# Fitting a nanobody to GreA

This nanobody covers a patch of strands, short helices and loops on GreA, a transcription elongation factor from Mycoplasmatota. The surface mixes hydrophobic side chains with acidic ones and exposed backbone.

Target sequence: MKNIVDDKILLTQQKLEEIEKELEHLINVERVNVIQEIKDARSQGDLSENAEYDVAREKQGIIESRIRELETIISKAKIIKADLGSSRVSIGSKVSLENVESGEIQTFQIVSSIDADPFKSKISNFSPIAQALLGQHQGDEVEVDVNEKYSVRILEVINE

Starting nanobody: DVQLVESGGGLVQAGGSLRLSCAASGFTFSDYDMYWGRQAPGKGREWVSGISYSDSITYYADSVKGRFTISRDNAKNTLYLQMNNLKPEDTALYYCARQPPGFINKFYWGQGTQVTVSS

Predicted structure:
């Protein structure tokens, strides 16, 4: 089974616009500023012992790496339409679940793989729980297909 | 009692490699998805990588993709993180995590192992 990597990166129109704005800022502001910082540091003499130069070069590397990353995301982007006002679970949905056996209620958001952060309740669309929920509706009872299977009931779906 | 004990951290030069281990006990290791996280000084916890219970699905944060490899040995109840091409920004306390049964956004954490990457 392959890792979560494919030729296209799924984004909402809003997310694409955010990425484009970040890219514009990096190119027009941060890149320009760090080039000036490097220039200023070089004017202070010996580069091999120049802490300001070393810091500025490290900063430049970070900025250029982020620029390449964002350009790649934009080049591979496929725009998906948010299912606004629906009770159907889709990428972008905030979902509240009740574990059927325990009664515990959990809330999280299903997101594209590039936005995933399980520790902040942003669950990749490729995860087993997301795969069980995608396409289901508020009120549905769904079994999560893992080794120790469990059932959840979808209490609320927020598509904004 | 559930225990997660990390090891294999240390001091390494930029560009170097380390392999972290997480020894698990007190639960049926092969039934659980497992995760690595890290916390740099003064920063919040950051997700690093995850692996499904069957080891068929692996995932990585963008910041480590292509450099880190998660794996597990269910016969030894051990989770691994192979870290290659280490950078100073990888400096952090690294810990493994398991979800409680039936919870998808809560985690049981180990105590961590320190990784320090010098330039």
């Amino acid at each position: 089974m392959k890792n979560i990597v494919d030729d296209k990166i799924l984004l909402t129109q809003q997310k694409l616009e955010e990425i484009e704005k970040e890219l514009e800022h990096l190119i027009n502001v941060e890149r320009v500023n760090v080039i000036q910082e490097i220039k200023d540091a070089r004017s202070q003499g010996d580069l091999s012992e120049n802490a300001e130069y070393d810091v500025a070069r490290e900063k430049q590397g970070i900025i250029e790496s982020r620029i390449r990353e964002l350009e790649t995301i934009i080049s591979k982007a496929k725009i998906i339409k948010a299912d606004l006002g629906s009770s159907r679970v889709s990428i972008g949905s905030k979902v509240s679940l009740e574990n059927v056996e325990s009664g515990e209620i959990q809330t999280f958001q299903i997101v594209s793989s590039i936005d995933a952060d399980p520790f902040k309740s942003k669950i990749s669309n490729f995860s087993p729980i997301a795969q069980a929920l995608l396409g289901q509706h508020q009120g549905d009872e769904v079994e999560v297909d893992v080794n120790e299977k469990y059932s959840v009931r979808i209490l609320e779906v927020i598509n904004e | 009692d559930v225990q997660l004990v990390e090891s294999g951290g240390g001091l390494v030069q930029a560009g170097g490699s380390l392999r972290l281990s997480c020894a698990a006990s007190g639960f049926t290791f092969s039934d659980y998805d497992m995760y690595w996280g890290r916390q740099a000084p003064g920063k919040g916890r950051e997700w690093v990588s995850g692996i499904s219970y069957s080891d068929s699905i692996t995932y990585y944060a963008d910041s480590v993709k292509g450099r880190f490899t998660i794996s597990r040995d269910n016969a030894k109840n051990t989770l691994y993180l192979q870290m290659n091409n280490l950078k100073p920004e990888d400096t952090a306390l690294y810990y493994c995590a398991r979800q409680p049964p039936g919870f998808i956004n809560k985690f049981y954490w180990g105590q961590g192992t320190q990784v320090t990457v010098s330039s």

All structures and binding effects here are computed, not measured. Numbering runs sequentially along each chain and follows no antibody scheme. Each trial is compared with the working design, the best one so far.

## CDR3 and the target's strand

Trial 1 is I104L. The binder's Ile104 makes a backbone hydrogen bond to target Gln106 and rests against target Phe108 and Ile129. Predicted affinity after I104L is reduced. The variant has no reliable placement on GreA. Since the two side chains are the same size, shape probably matters: a beta-branched residue may better support the extended backbone.

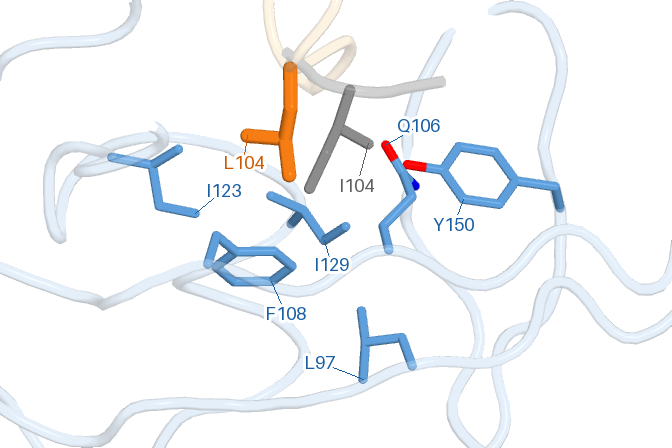
I104L near target Gln106, Phe108 and Ile129, with the old side chain gray, the new one orange and target residues blue. Each close-up shows one of several predicted models, with close polar atoms joined by dashes; the description keeps to bonds found in a majority of the models.

Trial 2, S56V + I104W, changes the same isoleucine along with Ser56 in CDR2, which has no lasting target contact. In this binder, the pair is predicted to reduce binding. No dependable complex emerges. Tryptophan may be too bulky, but its effect cannot be separated from that of Val56.

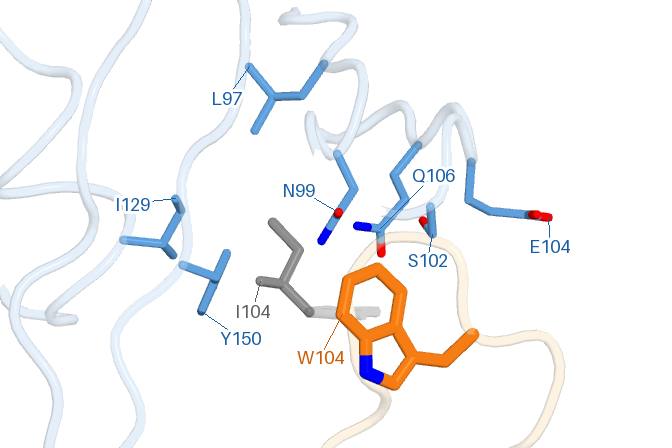
I104W overlaid on the earlier pose, near target Gln106, Ile129 and Tyr150.

Trial 3 is N105E. The binder's Asn105 hydrogen-bonds to target Ser121 and the backbone of target Thr107. When binding is modelled, the mutation hurts it, and the binder's position becomes uncertain. A plausible reason is that glutamate is longer and charged, and cannot donate hydrogen bonds as the amide does.

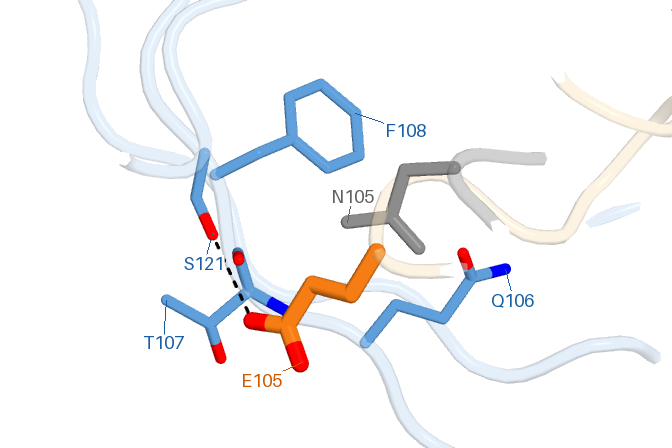
N105E beside target Thr107 and Ser121.

## The target loop around Phe119

Trial 4 is Y35W + Y59S. In the binder, Tyr35 lies against target Phe119, while Tyr59 only grazes target Ser127. The calculations indicate that the pair disfavors complex formation. Without a trustworthy pose, crowding at position 35 and loss of the ring at 59 both remain possible causes.

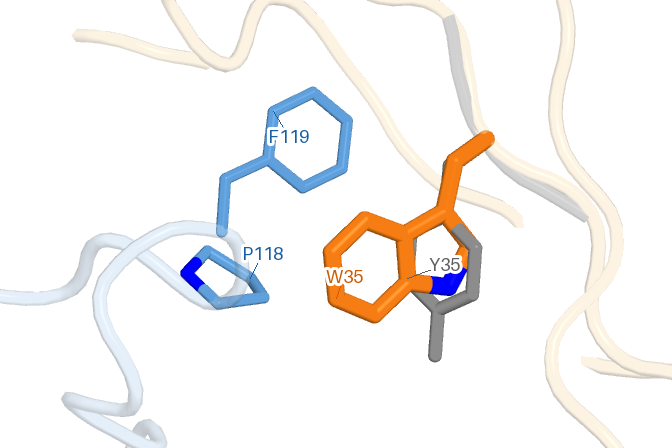
Y35W overlaid on the earlier pose, beside target Pro118 and Phe119.

Trial 5, Y35L, changes only the tyrosine that meets target Phe119. Computed affinity after this mutation is lower, again with no settled binding mode. Leucine is hydrophobic too, so the ring's shape or its hydroxyl may be what counts. The starting nanobody remains the working design.

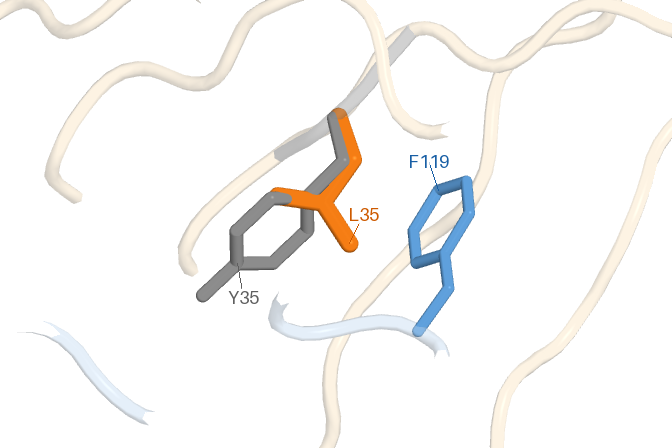
Y35L overlaid on the earlier pose, next to target Phe119.

## Around target Pro128 and Val146

Trial 6 is Y53R + I104V. The binder's Tyr53 brushes target Asn147, and its Ile104 contacts target Gln106, Phe108 and Ile129. Here the pair boosts predicted binding, and both mutations are kept.

Arg53 rests on target Val146. Val104 preserves the backbone bond and hydrophobic contacts, adding target Ile123. Elsewhere, binder Tyr32 gains a hydrogen bond to target Glu148, and binder Tyr35 leaves target Phe119. This suggests a small reseating, for which neither mutation can take sole credit.

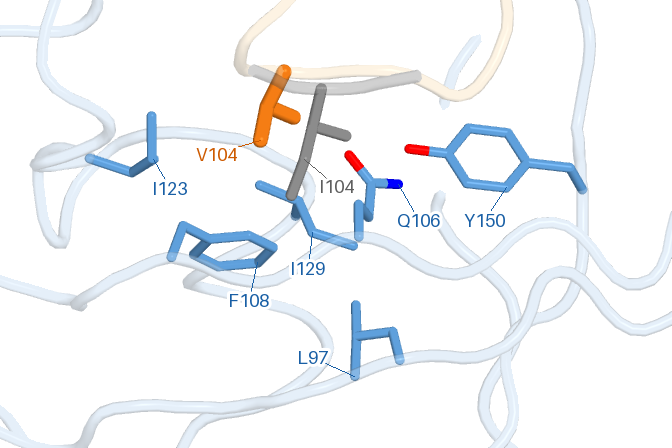
I104V among target Gln106, Phe108, Ile123 and Ile129.

Trial 7, S52F, replaces a CDR2 serine that has no consistent partner on GreA. Evaluated computationally, the mutation helps binding greatly and joins the working design. Phe52 lies against target Phe126, Ser127 and Pro128, while binder Tyr59 picks up target Ala116 and Pro118. The ring probably fills space that serine leaves open, shielding more surface from water.

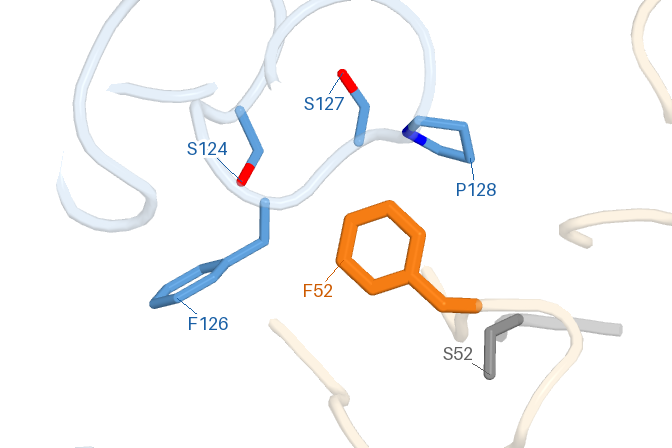
S52F beside target Phe126, Ser127 and Pro128.

Trial 8 is P101H, at a CDR3 proline that just reaches target Glu148. The calculations say it strongly disfavors the complex, so proline stays. His101 hydrogen-bonds to the backbone of target Glu148 and presses against that residue and target Tyr150. These added contacts do not explain the loss. Proline's rigidity may be holding CDR3 in a useful shape.

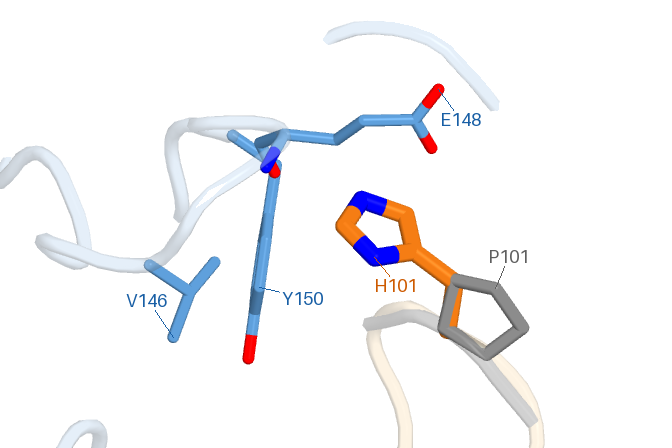
P101H near target Val146, Glu148 and Tyr150, with the old binder overlaid on the new pose.

## The patches at target Glu104 and Pro128

Trial 9 is F103M. The binder's Phe103 leans on target Glu104. Predicted affinity after F103M improves, and the mutation is carried forward. Met103 touches both Glu104 and Gln106 on GreA. Binder Tyr59 gains target Ser113, while binder Asn105 loses its packing against target Ser121. A flexible methionine may follow these polar side chains more closely than a rigid ring can.

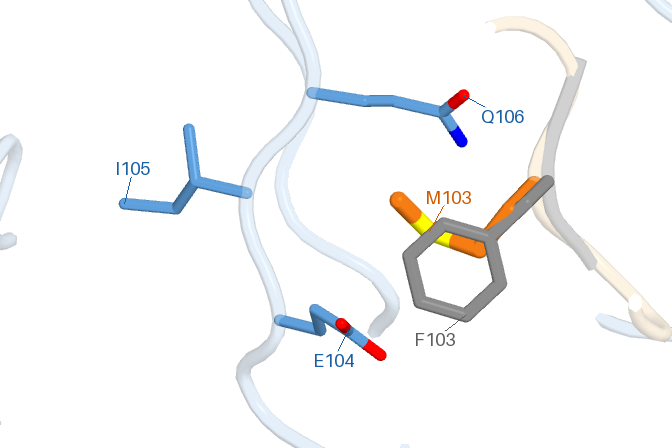
F103M alongside target Glu104, Ile105 and Gln106.

Trial 10 is D33I, at a CDR1 aspartate in marginal contact with target Pro128. In this binder, D33I is expected to reduce binding and is dropped. Ile33 still only skims Pro128, and binder Tyr59 loses target Ser113. The added hydrophobic surface apparently finds little to cover.

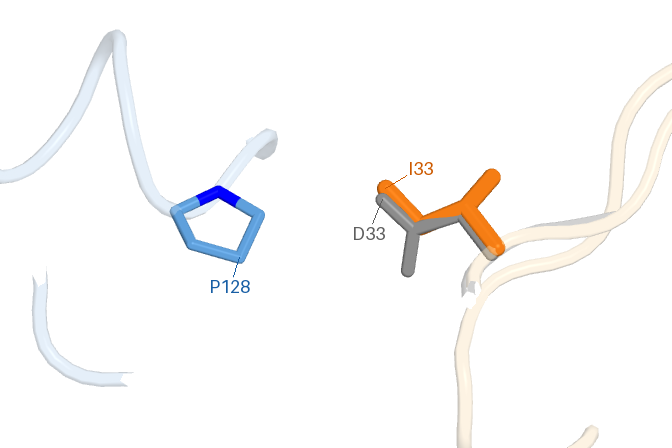
D33I near target Pro128.

Trial 11, M103F + V104I, restores two starting residues. Met103 contacts target Glu104 and Gln106, while Val104 bonds to Gln106 and nestles among target Phe108, Ile123 and Ile129. Modelling the pair shows that it hurts binding, so the working design stands.

Phe103 gives up Gln106, and binder Tyr59 loses target Ser113. Yet Ile104 keeps valine's partners, and binder Asn105 gains hydrogen bonds to target Gln106 and Ser121. Undoing trial 9 could account for the decline, leaving valine versus isoleucine unresolved.

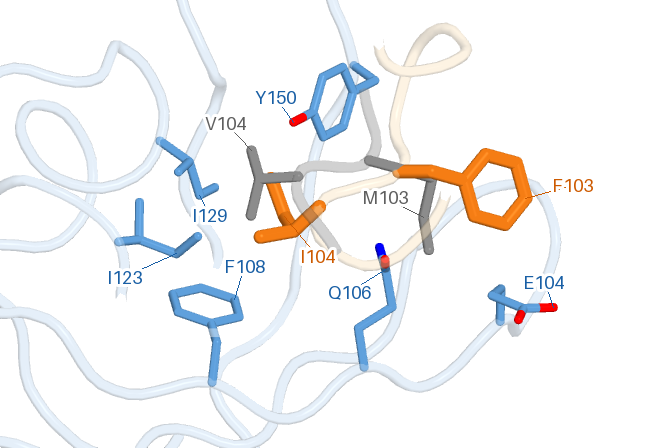
M103F + V104I near target Glu104, Gln106, Phe108 and Ile129, with the old binder overlaid on the new pose.

## CDR2 and its CDR3 neighbors

Trial 12 is R53W + V104Y. The binder's Arg53 now only grazes target Pro128 and Val146, while Val104 sits against target Phe108, Ile123 and Ile129. The calculations indicate that the pair strongly disfavors complex formation, and they yield no reliable pose. Either large ring could be hard to accommodate.

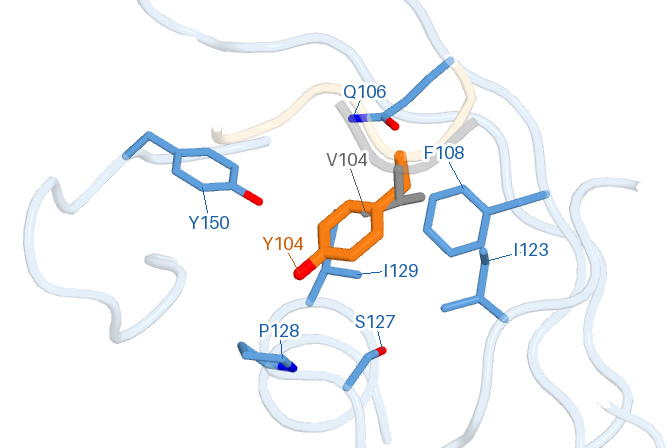
V104Y overlaid on the earlier pose, among target Phe108, Ile123 and Ile129.

Trial 13, F52E, replaces the binder's ring on target Phe126 and Ser127. Predicted affinity falls sharply, and the binder cannot be placed with confidence. Glutamate likely sacrifices the ring's packing while bringing a charge that is costly to bury.

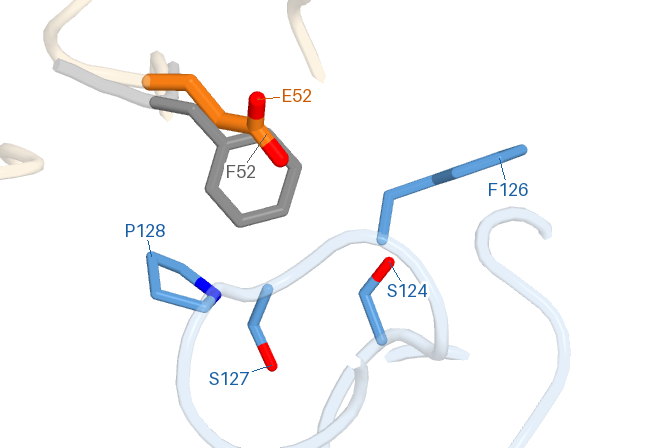
F52E beside target Phe126, Ser127 and Pro128.

Trial 14 is R53W alone, at the arginine lightly touching target Pro128 and Val146. In this binder, it greatly reduces modelled binding. Trp53 settles against target Val146 and Asn147, but binder Tyr59 loses target Ser113 and Ser124, so the bulky ring may displace CDR2. R53W could therefore explain much of trial 12, although the pose becomes uncertain only with Tyr104 added.

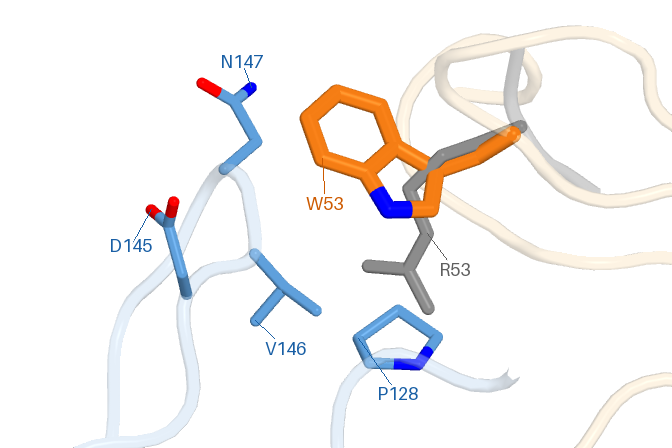
R53W near target Pro128, Val146 and Asn147, with the old binder overlaid on the new pose.

Trial 15 is F52D + P101D. The binder's Phe52 covers target Phe126 and Ser127, while its Pro101 now has no persistent contact. In the computed evaluation, the pair hurts binding severely. Neither aspartate holds a contact with GreA, and binder Tyr59 loses target Pro118. Lost packing, a looser CDR3 and negative charge near an acidic surface could all contribute.

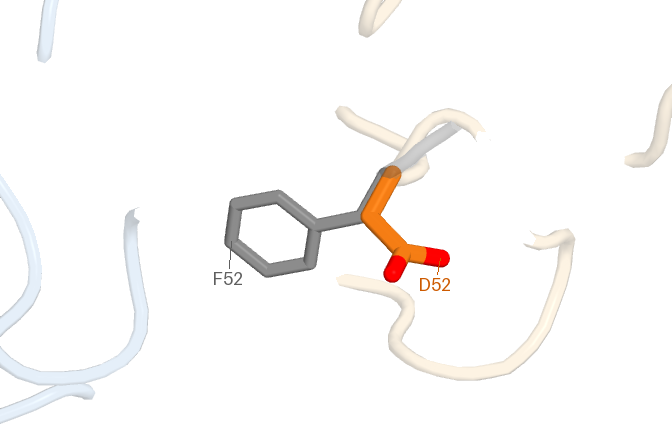
F52D with the old binder overlaid on the new pose and no target residue close enough to draw.

## The whole interface

The best design carries S52F + Y53R + F103M + I104V. It has a confidently modelled interface and is predicted to bind far better than the starting nanobody.

Final sequence: DVQLVESGGGLVQAGGSLRLSCAASGFTFSDYDMYWGRQAPGKGREWVSGIFRSDSITYYADSVKGRFTISRDNAKNTLYLQMNNLKPEDTALYYCARQPPGMVNKFYWGQGTQVTVSS

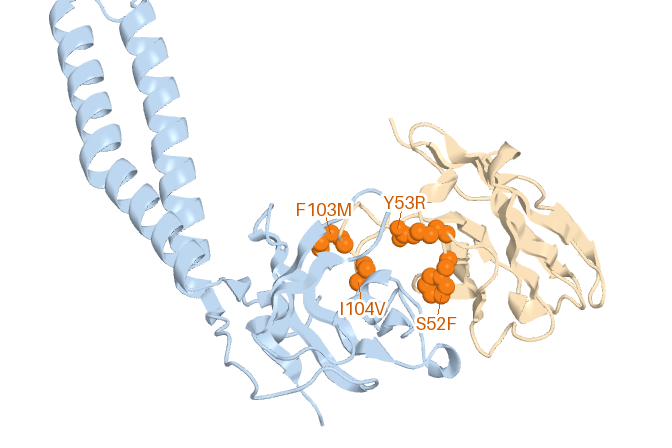
The final complex, with GreA pale blue, the nanobody pale orange and the mutated side chains as orange spheres.

The predictions favor a CDR3 that hydrogen-bonds along the target's strand, through the backbones of Gly102 and Val104 to target Gln106 and through Asn105 to target Thr107. They prefer proline at 101, methionine over phenylalanine at 103, and a compact, beta-branched valine or isoleucine at 104.

In CDR2, they favor phenylalanine at 52 against target Phe126 and Ser127, the clearest single gain. Arginine suits position 53 much better than tryptophan. Binder aromatics Tyr35, Trp47, Tyr59, Phe107 and Trp109 surround the target loop from Ala116 to Phe119 and look worth preserving, though only Tyr35 is tested alone.

The modelled results argue against acidic residues at 52 and 105, leucine at 35 or 104, isoleucine at 33, and probably large rings at 104. Extra contacts are not enough on their own: His101 and Trp53 both add some locally while predicted binding drops steeply.